Substitutions in an antibody Fv against a HigA family antidote protein

The target is the addiction module antidote protein, HigA family, from unclassified Rhodospirillales.

Target sequence: MTTALSSMHPGEFLREVVLPEAGVSKTQIAERLGLSRQSLHAILSERTPVTAKVALKLGRLFGNSPQFWLNLQAEYDVETLSQEMRKELKRIRPILPHAA

Starting Fv, with the heavy chain (HC) and light chain (LC) each numbered sequentially: VH: QVQLVQSGGEVKKPGASVKVSCKASGYTFDDYRISWVRQAPGQGLEWMGWILPASGLTNYEQKFQGRVTMTTDTSTGTAYMELRSLTSDDTAVYYCARGIDIEFFFSAAGVFDVWGQGTTVTVSS VL: DIQLTQSPDSLAVSLGERATINCKSSQSLYFRYFNENLLAWYQQKPGQPPKLLIYWASTRHSGVPDRFSGSGSGTDFTLTISSLQAEDVAVYYCQQTRSRPFTFGGGTKVDIK

Predicted structure:
Amino acid sequence: MTTALSSMHPGEFLREVVLPEAGVSKTQIAERLGLSRQSLHAILSERTPVTAKVALKLGRLFGNSPQFWLNLQAEYDVETLSQEMRKELKRIRPILPHAA
Amino acid sequence: QVQLVQSGGEVKKPGASVKVSCKASGYTFDDYRISWVRQAPGQGLEWMGWILPASGLTNYEQKFQGRVTMTTDTSTGTAYMELRSLTSDDTAVYYCARGIDIEFFFSAAGVFDVWGQGTTVTVSS
Amino acid sequence: DIQLTQSPDSLAVSLGERATINCKSSQSLYFRYFNENLLAWYQQKPGQPPKLLIYWASTRHSGVPDRFSGSGSGTDFTLTISSLQAEDVAVYYCQQTRSRPFTFGGGTKVDIK
């Protein structure tokens, strides 16, 4: 699941892989997902996350597991937020040391 | 036990249409893409397109767009490929093939792990 | 469209010797989302459909003898039969699945010398 090169926003995978293979317009996809065109565009532009509700819809429409989409989102968020929150996280002292 | 069994060979005249069937057994039909691949006599393999039975989504190779229709009957586990406006250049063995990547129907892994026996279509005047 | 060029067009190899088949792609087949090169190899004997040997450049399909191996990345790929056997006489095809349409190489005929 995790790429060896970098984490990606699920909007990237949807935009670059899934939509080209589907062969249908963005408008048709938005309709079938029950999303406004603006909401779909925000996901495809990586401005908004794929939520659990959207992941369930994507899984139904394209035949992959909802967990695939959620894992992409979680890995992306952890990677990007770890970088953005580096200073804040360093101030949090561990309670449970590593075993070895 | 996993099998794809195709309809018998056909002889057609130029301008006619052909519809080849592909009956799947031994697995859950809806879970796998079905591709159609053809092979002209003494030639290599040419991918024609695929259909995802669960959603009915299709994708056709550009040279066949407008001439090919791929459908499924999920109640019988059967895929169909219809090729219209036949010419002698369409003489080939036509294969149906199952894609291996069940978890990612739209993943880039269009690998074919099970093939039908082939259907010979001959187009001659 | 991604074009695949196989070489040689044919080769003759003595029983028990190594056979090497090359496949060159017009574009990289690396798919970063899986960290894999999306290239497959098939064997086809006369009157039979193709049989999957290798997928994702180097992953052997279930039931394929270990004398078959795939290697390479990017645009250059190799199928190796480490010790050719009589039943290995066939035409071998590479296939890319990096982008549609999923194209095949022109084939390499392998014979016993």
């Amino acid at each position: 699941m995790t790429t060896a090169l970098s984490s990606m926003h699920p909007g990237e995978f949807l935009r670059e892989v899934v939509l080209p293979e589907a062969g249908v317009s963005k408008t048709q996809i938005a309709e079938r997902l029950g999303l406004s065109r603006q909401s779909l565009h925000a996901i495809l532009s990586e401005r908004t996350p794929v939520t659990a509700k959207v992941a369930l819809k994507l899984g139904r429409l394209f035949g992959n597991s909802p967990q695939f989409w959620l894992n992409l989102q979680a890995e992306y968020d952890v990677e990007t937020l770890s970088q953005e929150m580096r200073k804040e996280l360093k101030r949090i002292r561990p309670i449970l040391p590593h075993a070895a | 036990q996993v099998q794809l069994v195709q309809s018998g060979g056909e002889v057609k005249k130029p301008g006619a249409s052909v519809k080849v069937s592909c009956k799947a057994s031994g697995y859950t039909f809806d879970d796998y893409r079905i591709s159609w691949v053809r092979q002209a006599p003494g030639q290599g393999l040419e991918w024609m397109g695929w259909i995802l039975p669960a959603s009915g989504l299709t994708n056709y190779e550009q040279k066949f767009q407008g001439r090919v229709t791929m459908t499924t009957d999920t109640s019988t586990g059967t895929a169909y490929m219809e090729l219209r406006s036949l010419t002698s250049d369409d003489t080939a063995v036509y294969y149906c093939a199952r894609g291996i990547d069940i978890e990612f129907f739209f993943s880039a892994a269009g690998v074919f792990d099970v093939w039908g026996q082939g259907t010979t279509v001959t187009v001659s005047s | 469209d991604i074009q695949l060029t196989q070489s040689p067009d044919s080769l003759a190899v003595s029983l028990g010797e190594r056979a090497t088949i090359n496949c060159k792609s017009s574009q990289s087949l690396y798919f970063r989302y899986f960290n894999e090169n999306l290239l497959a190899w098939y064997q086809q004997k006369p009157g039979q459909p193709p049989k999957l040997l290798i997928y994702w450049a180097s992953t052997r399909h279930s039931g394929v003898p270990d004398r078959f191996s795939g290697s390479g990345s990017g645009t250059d790929f190799t199928l190796t039969i480490s010790s050719l056997q009589a039943e290995d006489v066939a035409v071998y095809y590479c296939q890319q699945t990096r982008s549609r349409p999923f194209t095949f190489g022109g084939g390499t005929k392998v014979d016993i010398k």

Structures and outcomes alike are computed rather than measured, so every verdict on binding is a prediction drawn from a modeled interface.

In the first trial, given HC S107H + LC R32T + LC Y33I, the variant is expected to fall short of the starting design in binding the target. The HC substitution puts a ring in CDR-H3, while the LC pair takes a charge and an aromatic ring out of CDR-L1. Neither design has a reliable placement on the target, so contacts cannot explain the decline. The starting design remains the current lead.

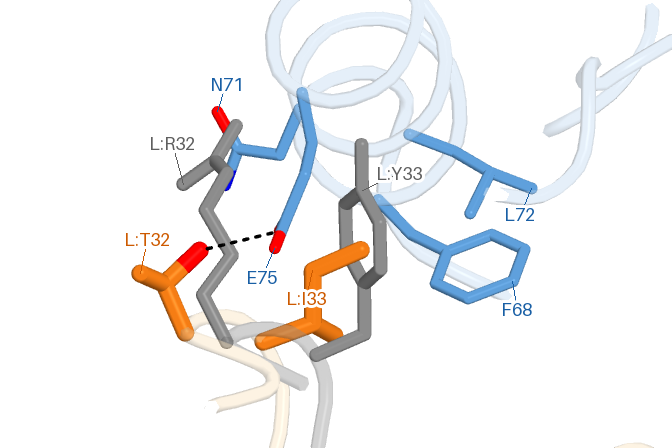
LC Y33I and LC R32T near target Phe68, Asn71, Leu72 and Glu75, with the old binder laid onto the new pose, old side chains in gray, new ones in orange and target residues in blue. Each close-up shows one of several predicted models, with close polar atoms joined by dashes; the description keeps to bonds found in a majority of the models.

The binder is next changed by LC Y33T, and what follows for predicted binding is impairment. A large aromatic side chain in CDR-L1 gives way to a small polar one, and the pose stays uncertain. The ring may offer useful surface, but no contact confirms this. Tyrosine stays.

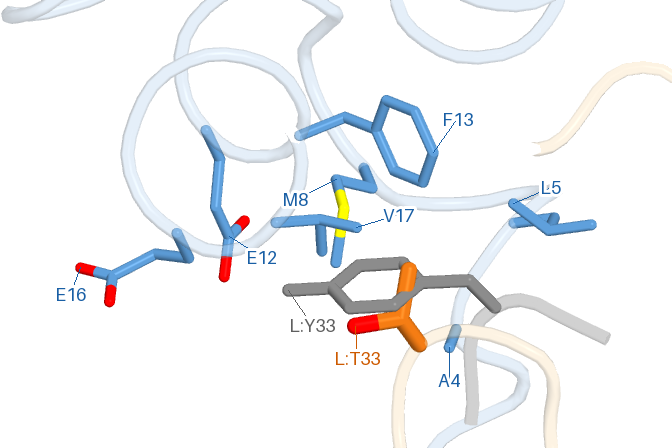
LC Y33T beside target Met8, Glu12, Phe13 and Val17.

Variant LC R32M is modeled as a binder about equivalent to the current lead. Methionine keeps much of arginine's length without its charge, and it makes no lasting contact with the target. The charge seems to matter little at this stage, and the substitution is not kept.

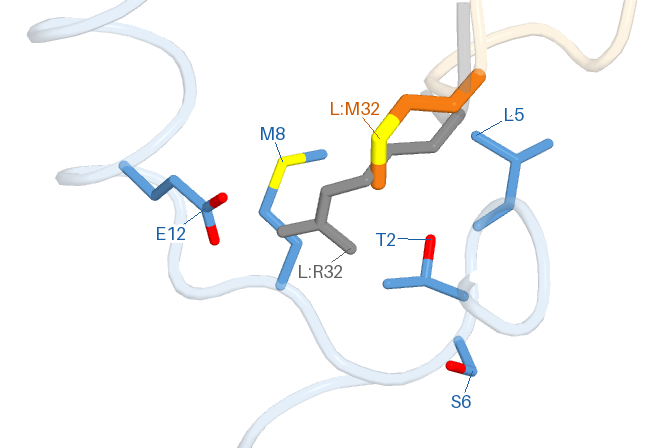
LC R32M near target Leu5, Ser6, Met8 and Glu12.

Given LC Y33I alone, the variant is expected to bind less well than the current lead. Again there is no trustworthy pose to read. Polar threonine and nonpolar isoleucine have now both done worse than tyrosine, which suggests that the ring or its reach matters more than hydrophobicity alone.

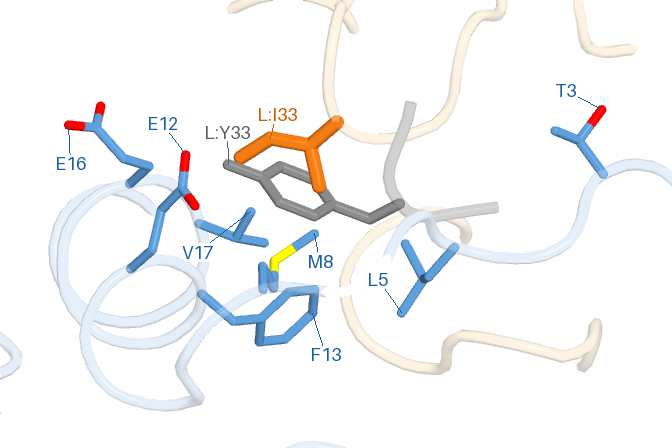
LC Y33I beside target Met8, Glu12, Phe13 and Val17.

The next trial makes HC F105A, with essentially no net effect on predicted binding. Removing a phenyl ring from CDR-H3 would usually be costly if it were buried in an interface. Here neither design has a settled pose, so the tie says little about what the ring could do in one. Phenylalanine is retained.

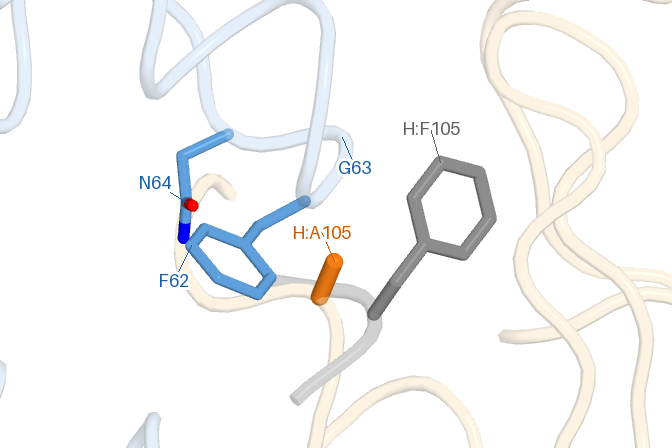
HC F105A near target Phe62, Gly63 and Asn64.

Variant HC R33Y + HC I102A is predicted to be an improved binder. The Fv now takes a definite position on the target. HC Tyr33, in CDR-H1, hydrogen bonds to the backbone of target Phe62, and HC Ala102, in CDR-H3, rests against target Gly63. These target residues lie where a helix ends and a loop begins. Such places often expose backbone groups, and glycine allows a close approach, so a tyrosine hydroxyl and a small methyl group plausibly suit the spot. The credit cannot be divided, and the pair becomes part of the current lead.

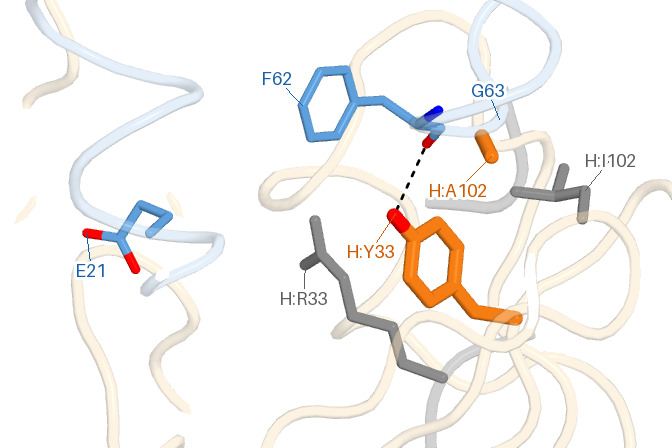
HC R33Y and HC I102A with target Glu21, Phe62 and Gly63.

Given HC L52M + HC L57W, the variant is expected to fall short of the current lead in binding. Both leucines sit in CDR-H2 and touch target Phe62, with HC Leu52 also reaching target Gly63. After the substitutions the pose becomes uncertain. Flexible methionine may fit less snugly, or bulky tryptophan may crowd the patch, but this trial cannot tell which. Neither is kept.

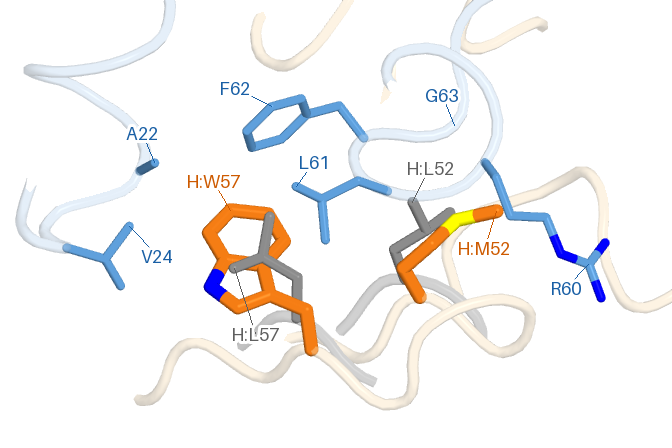
HC L57W and HC L52M near target Leu61, Phe62 and Gly63.

The binder is then changed by HC L52F, and the predicted consequence is enhanced binding. Phenylalanine keeps leucine's contacts with target Phe62 and Gly63 and extends to target Leu61. A broad, rigid ring probably covers this nonpolar helix end more fully. The gain comes even though LC Arg100 loses a hydrogen bond to the backbone of target Glu21. This substitution, which earns the credit alone, is carried forward.

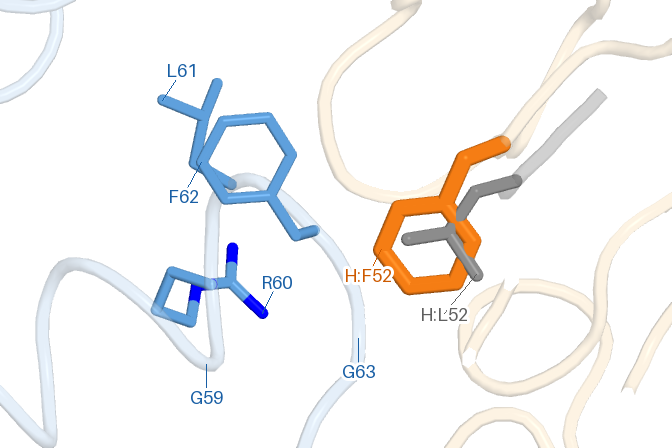
HC L52F with target Leu61, Phe62 and Gly63.

Variant HC F106P + LC E36L + LC F102Y is modeled as a stronger binder than the current lead. In CDR-H3, HC Phe106 lay against target Glu21, and proline keeps that contact while adding target Val17, perhaps also stiffening the loop. In CDR-L3, LC Phe102 had no stable contact, whereas tyrosine hydrogen bonds to target Glu21, a natural partner for its hydroxyl. LC position 36, in CDR-L1, has no steady partner before or after.

The neighbors adjust too. HC Trp50 meets target Ala22, HC Asn59 shifts its hydrogen bond from the backbone of target Glu21 to that of Ala22, and HC Glu103 gains a backbone hydrogen bond with target Asn64. No substitution is isolated, and all three enter the current lead.

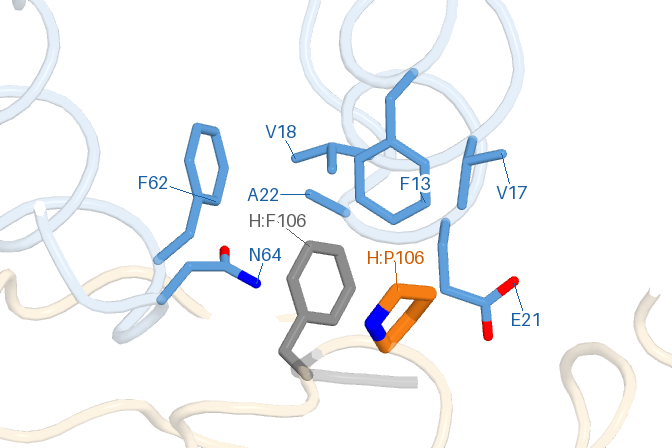
HC F106P with target Val17, Val18, Glu21 and Ala22.

Given HC S55M + LC S99N, the variant is expected to bind more weakly than the current lead. HC Ser55, in CDR-H2, touches target Leu61, hydrogen bonds to its backbone, and uses its own backbone to bond with target Arg32. Methionine preserves the Arg32 bond and lies against target Arg60 and Leu61, but the bond to Leu61 disappears. LC position 99, in CDR-L3, only grazes target Glu21 either way. The missing serine hydroxyl is therefore the likelier cause, and the pair is dropped.

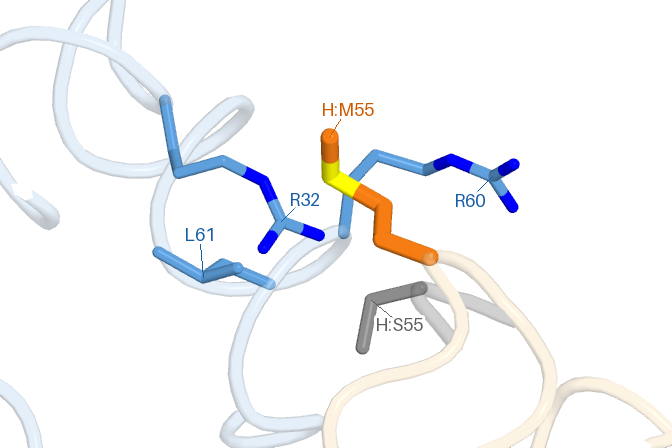
HC S55M with target Arg32, Arg60 and Leu61.

The next trial combines HC Y33T + HC S55V + HC L57M + HC P106L, and what follows is a large impairment of predicted binding. The model can no longer place the Fv reliably. Threonine is probably too short to reach target Phe62 as tyrosine did, and valine has no hydroxyl for target Leu61. The leucine against target Phe62 and the proline against target Val17 and Glu21 are replaced as well. With so much disturbed, no single substitution can be blamed, and none is kept.

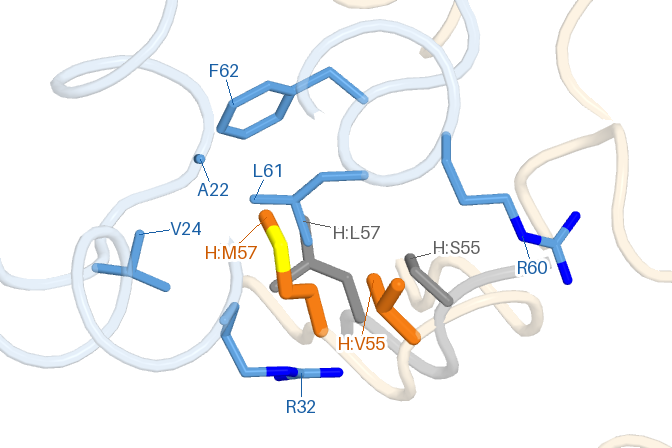
HC L57M and HC S55V near target Arg32, Leu61 and Phe62.

Variant LC F31H + LC R32K + LC Y33H + LC L38M is predicted to be a better binder than the current lead. All four positions are in CDR-L1. LC Tyr33 lay against target Met8, Phe13 and Val17. Histidine gives up Phe13 but adds a hydrogen bond to target Glu12, so its polar ring seems suited to a place where nonpolar surface borders an acid. LC His31 keeps phenylalanine's contact with target Val17 and likewise loses Phe13. The salt bridge from LC Arg32 to target Glu12 vanishes with lysine, and LC position 38 has no steady contact as either residue.

Nearby, LC Phe34 moves from target Phe68 to Val17, HC Phe104 takes up Phe68, and HC Phe105 leaves target Glu21. The gain may owe something to this rearrangement as well as to the new bond. All four substitutions are carried forward.

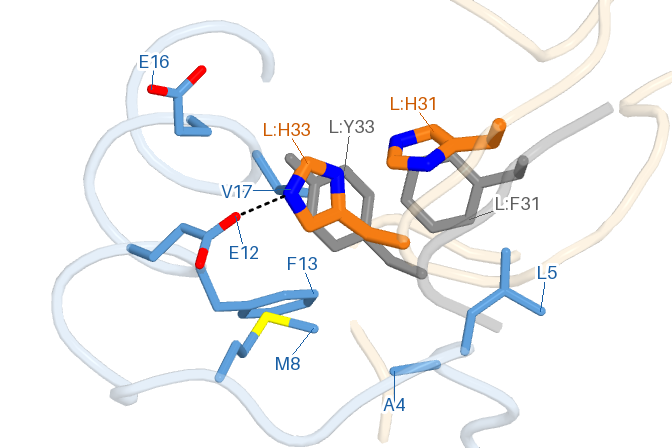
LC Y33H and LC F31H with target Met8, Glu12, Phe13 and Val17.

Given HC S107W, the variant is expected to trail the current lead in binding. Serine at this CDR-H3 position had no stable contact. Tryptophan reaches target Phe13, and HC Glu103 gains hydrogen bonds to target Ser65, but HC Phe104 loses target Phe68. The larger side chain may displace a more valuable contact, though the contacts alone do not clearly explain the result. Serine stays.

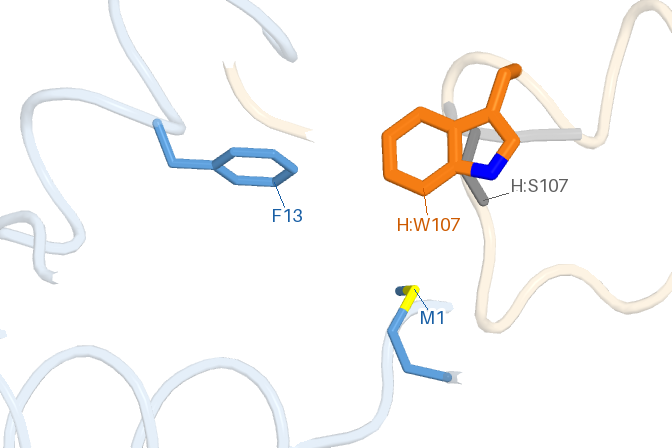
HC S107W with target Met1 and Phe13.

The binder is changed by HC Y33L + HC S55E + HC L57V + LC R98G, and predicted binding is severely impaired. No dependable pose remains. Leucine cannot make tyrosine's hydrogen bond to target Phe62, glutamate cannot normally donate one to the backbone of target Leu61, and valine shortens the side chain that met Phe62. LC Arg98, in CDR-L3, only brushed target Glu21, so the HC substitutions are the stronger suspects. The current lead is unchanged.

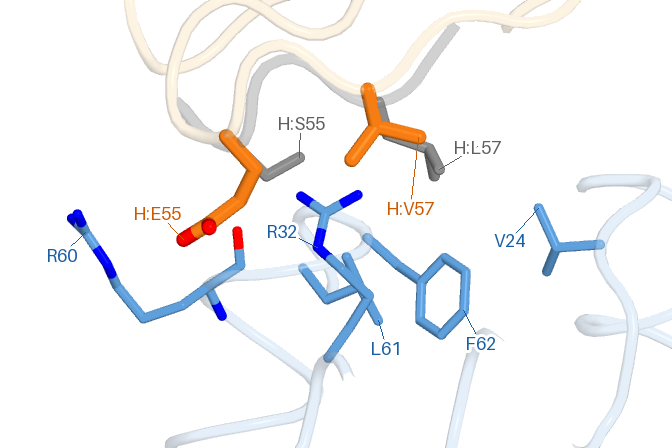
HC S55E and HC L57V near target Arg32, Leu61 and Phe62, with the variant laid onto the earlier design's pose.

Variant HC Y33E + LC H33R is modeled as a badly compromised binder. HC Tyr33 both touched target Phe62 and bonded to its backbone, and a carboxylate is a poor stand-in for either role. Arginine could in principle pair with target Glu12, but it lacks the compact ring that LC His33 set against target Met8 and Val17. The pose becomes uncertain, so neither idea can be checked, and both substitutions are discarded.

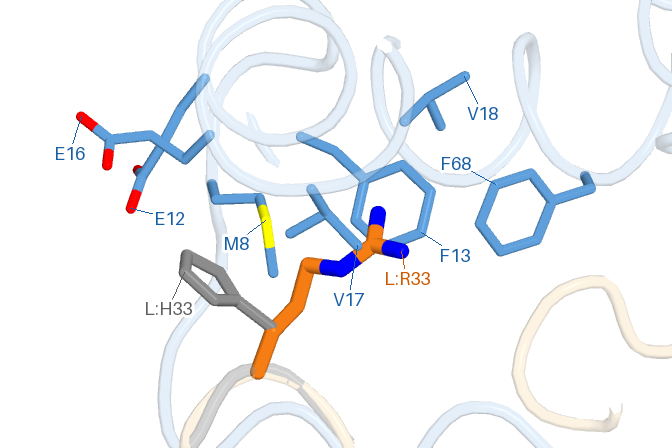
LC H33R near target Met8, Glu12 and Val17, with the variant laid onto the earlier design's pose.

Given HC S55I + LC N35Y, the variant is expected to fall far short of the current lead in binding. Isoleucine still touches target Leu61, but serine's hydrogen bonds to that residue and to target Arg32 are gone. HC Tyr33 and HC Leu57 also stop lying against target Phe62. In CDR-L1, tyrosine reaches target Leu5 and Ser6 where asparagine had no steady partner. A branched side chain may pry CDR-H2 away, or the new tyrosine may tilt the Fv. Neither is kept.

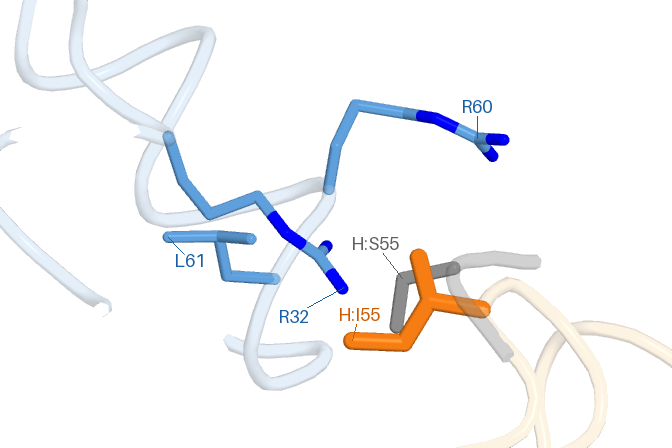
HC S55I with target Arg32, Arg60 and Leu61.

With LC H33I, the predicted effect on binding is impairment. Isoleucine keeps histidine's contacts with target Met8 and Val17 and adds Phe13, but it cannot hydrogen bond to target Glu12. The extra nonpolar contact apparently does not repay that loss. Isoleucine also did worse than tyrosine here, so a ring with a polar group seems the better match. Histidine stays.

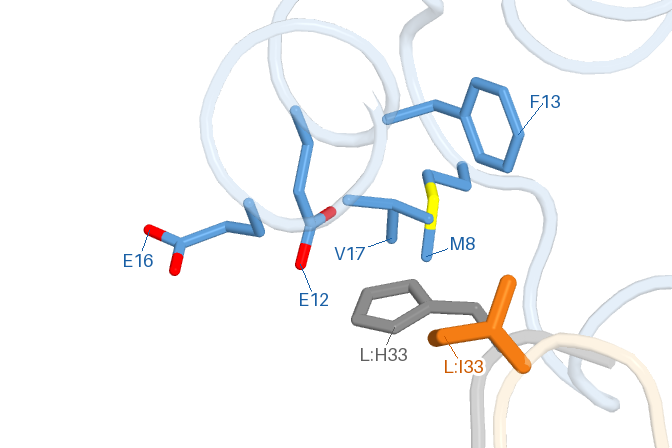
LC H33I with target Met8, Glu12, Phe13 and Val17.

The best design overall carries HC R33Y + HC L52F + HC I102A + HC F106P and LC F31H + LC R32K + LC Y33H + LC E36L + LC L38M + LC F102Y. It is predicted to bind far better than the starting design, with a well-defined interface.

Final sequence: VH: QVQLVQSGGEVKKPGASVKVSCKASGYTFDDYYISWVRQAPGQGLEWMGWIFPASGLTNYEQKFQGRVTMTTDTSTGTAYMELRSLTSDDTAVYYCARGIDAEFFPSAAGVFDVWGQGTTVTVSS VL: DIQLTQSPDSLAVSLGERATINCKSSQSLYHKHFNLNMLAWYQQKPGQPPKLLIYWASTRHSGVPDRFSGSGSGTDFTLTISSLQAEDVAVYYCQQTRSRPYTFGGGTKVDIK

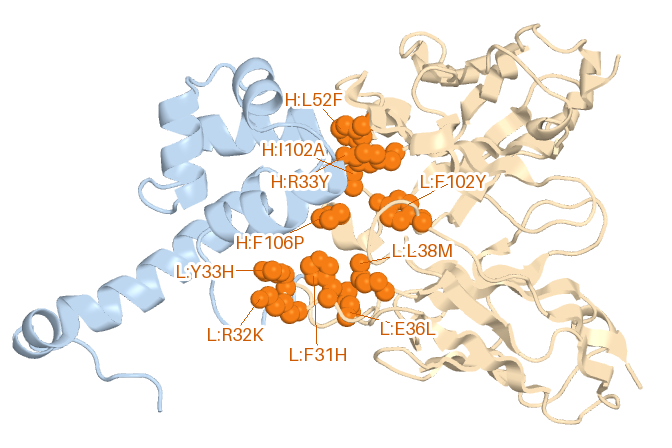
The whole final complex, with the target in pale blue, the binder in pale orange and side chains that differ from the start as orange spheres.

At the helix end and loop formed by target Leu61, Phe62 and Gly63, the predictions favor close nonpolar contact combined with hydrogen bonds to the backbone. That means tyrosine at HC 33, phenylalanine at HC 52, a small hydroxyl-bearing serine at HC 55, leucine at HC 57 and alanine at HC 102. The nonpolar CDR-H3 residues complete the surface, with HC Phe104 on target Met1 and Phe68, HC Phe105 on target Val18, Ala22 and Phe62, and HC Pro106 on target Val17 and Glu21.

Along the target helix bearing Glu12 and Glu21, the predictions favor hydrogen bond donors that can also lie against the surface: LC His33 for Glu12, and LC Tyr102 and LC Arg100 for Glu21. The rings of LC His31 and LC Phe34 cover target Val17 between them.

The predictions disfavor isoleucine or threonine at LC 33 and tryptophan at HC 107. Every variant that replaces HC Tyr33, HC Ser55 or HC Leu57 is also predicted to bind worse, though always alongside other substitutions. Above all, they argue against trading a well-placed hydrogen bond for extra nonpolar bulk.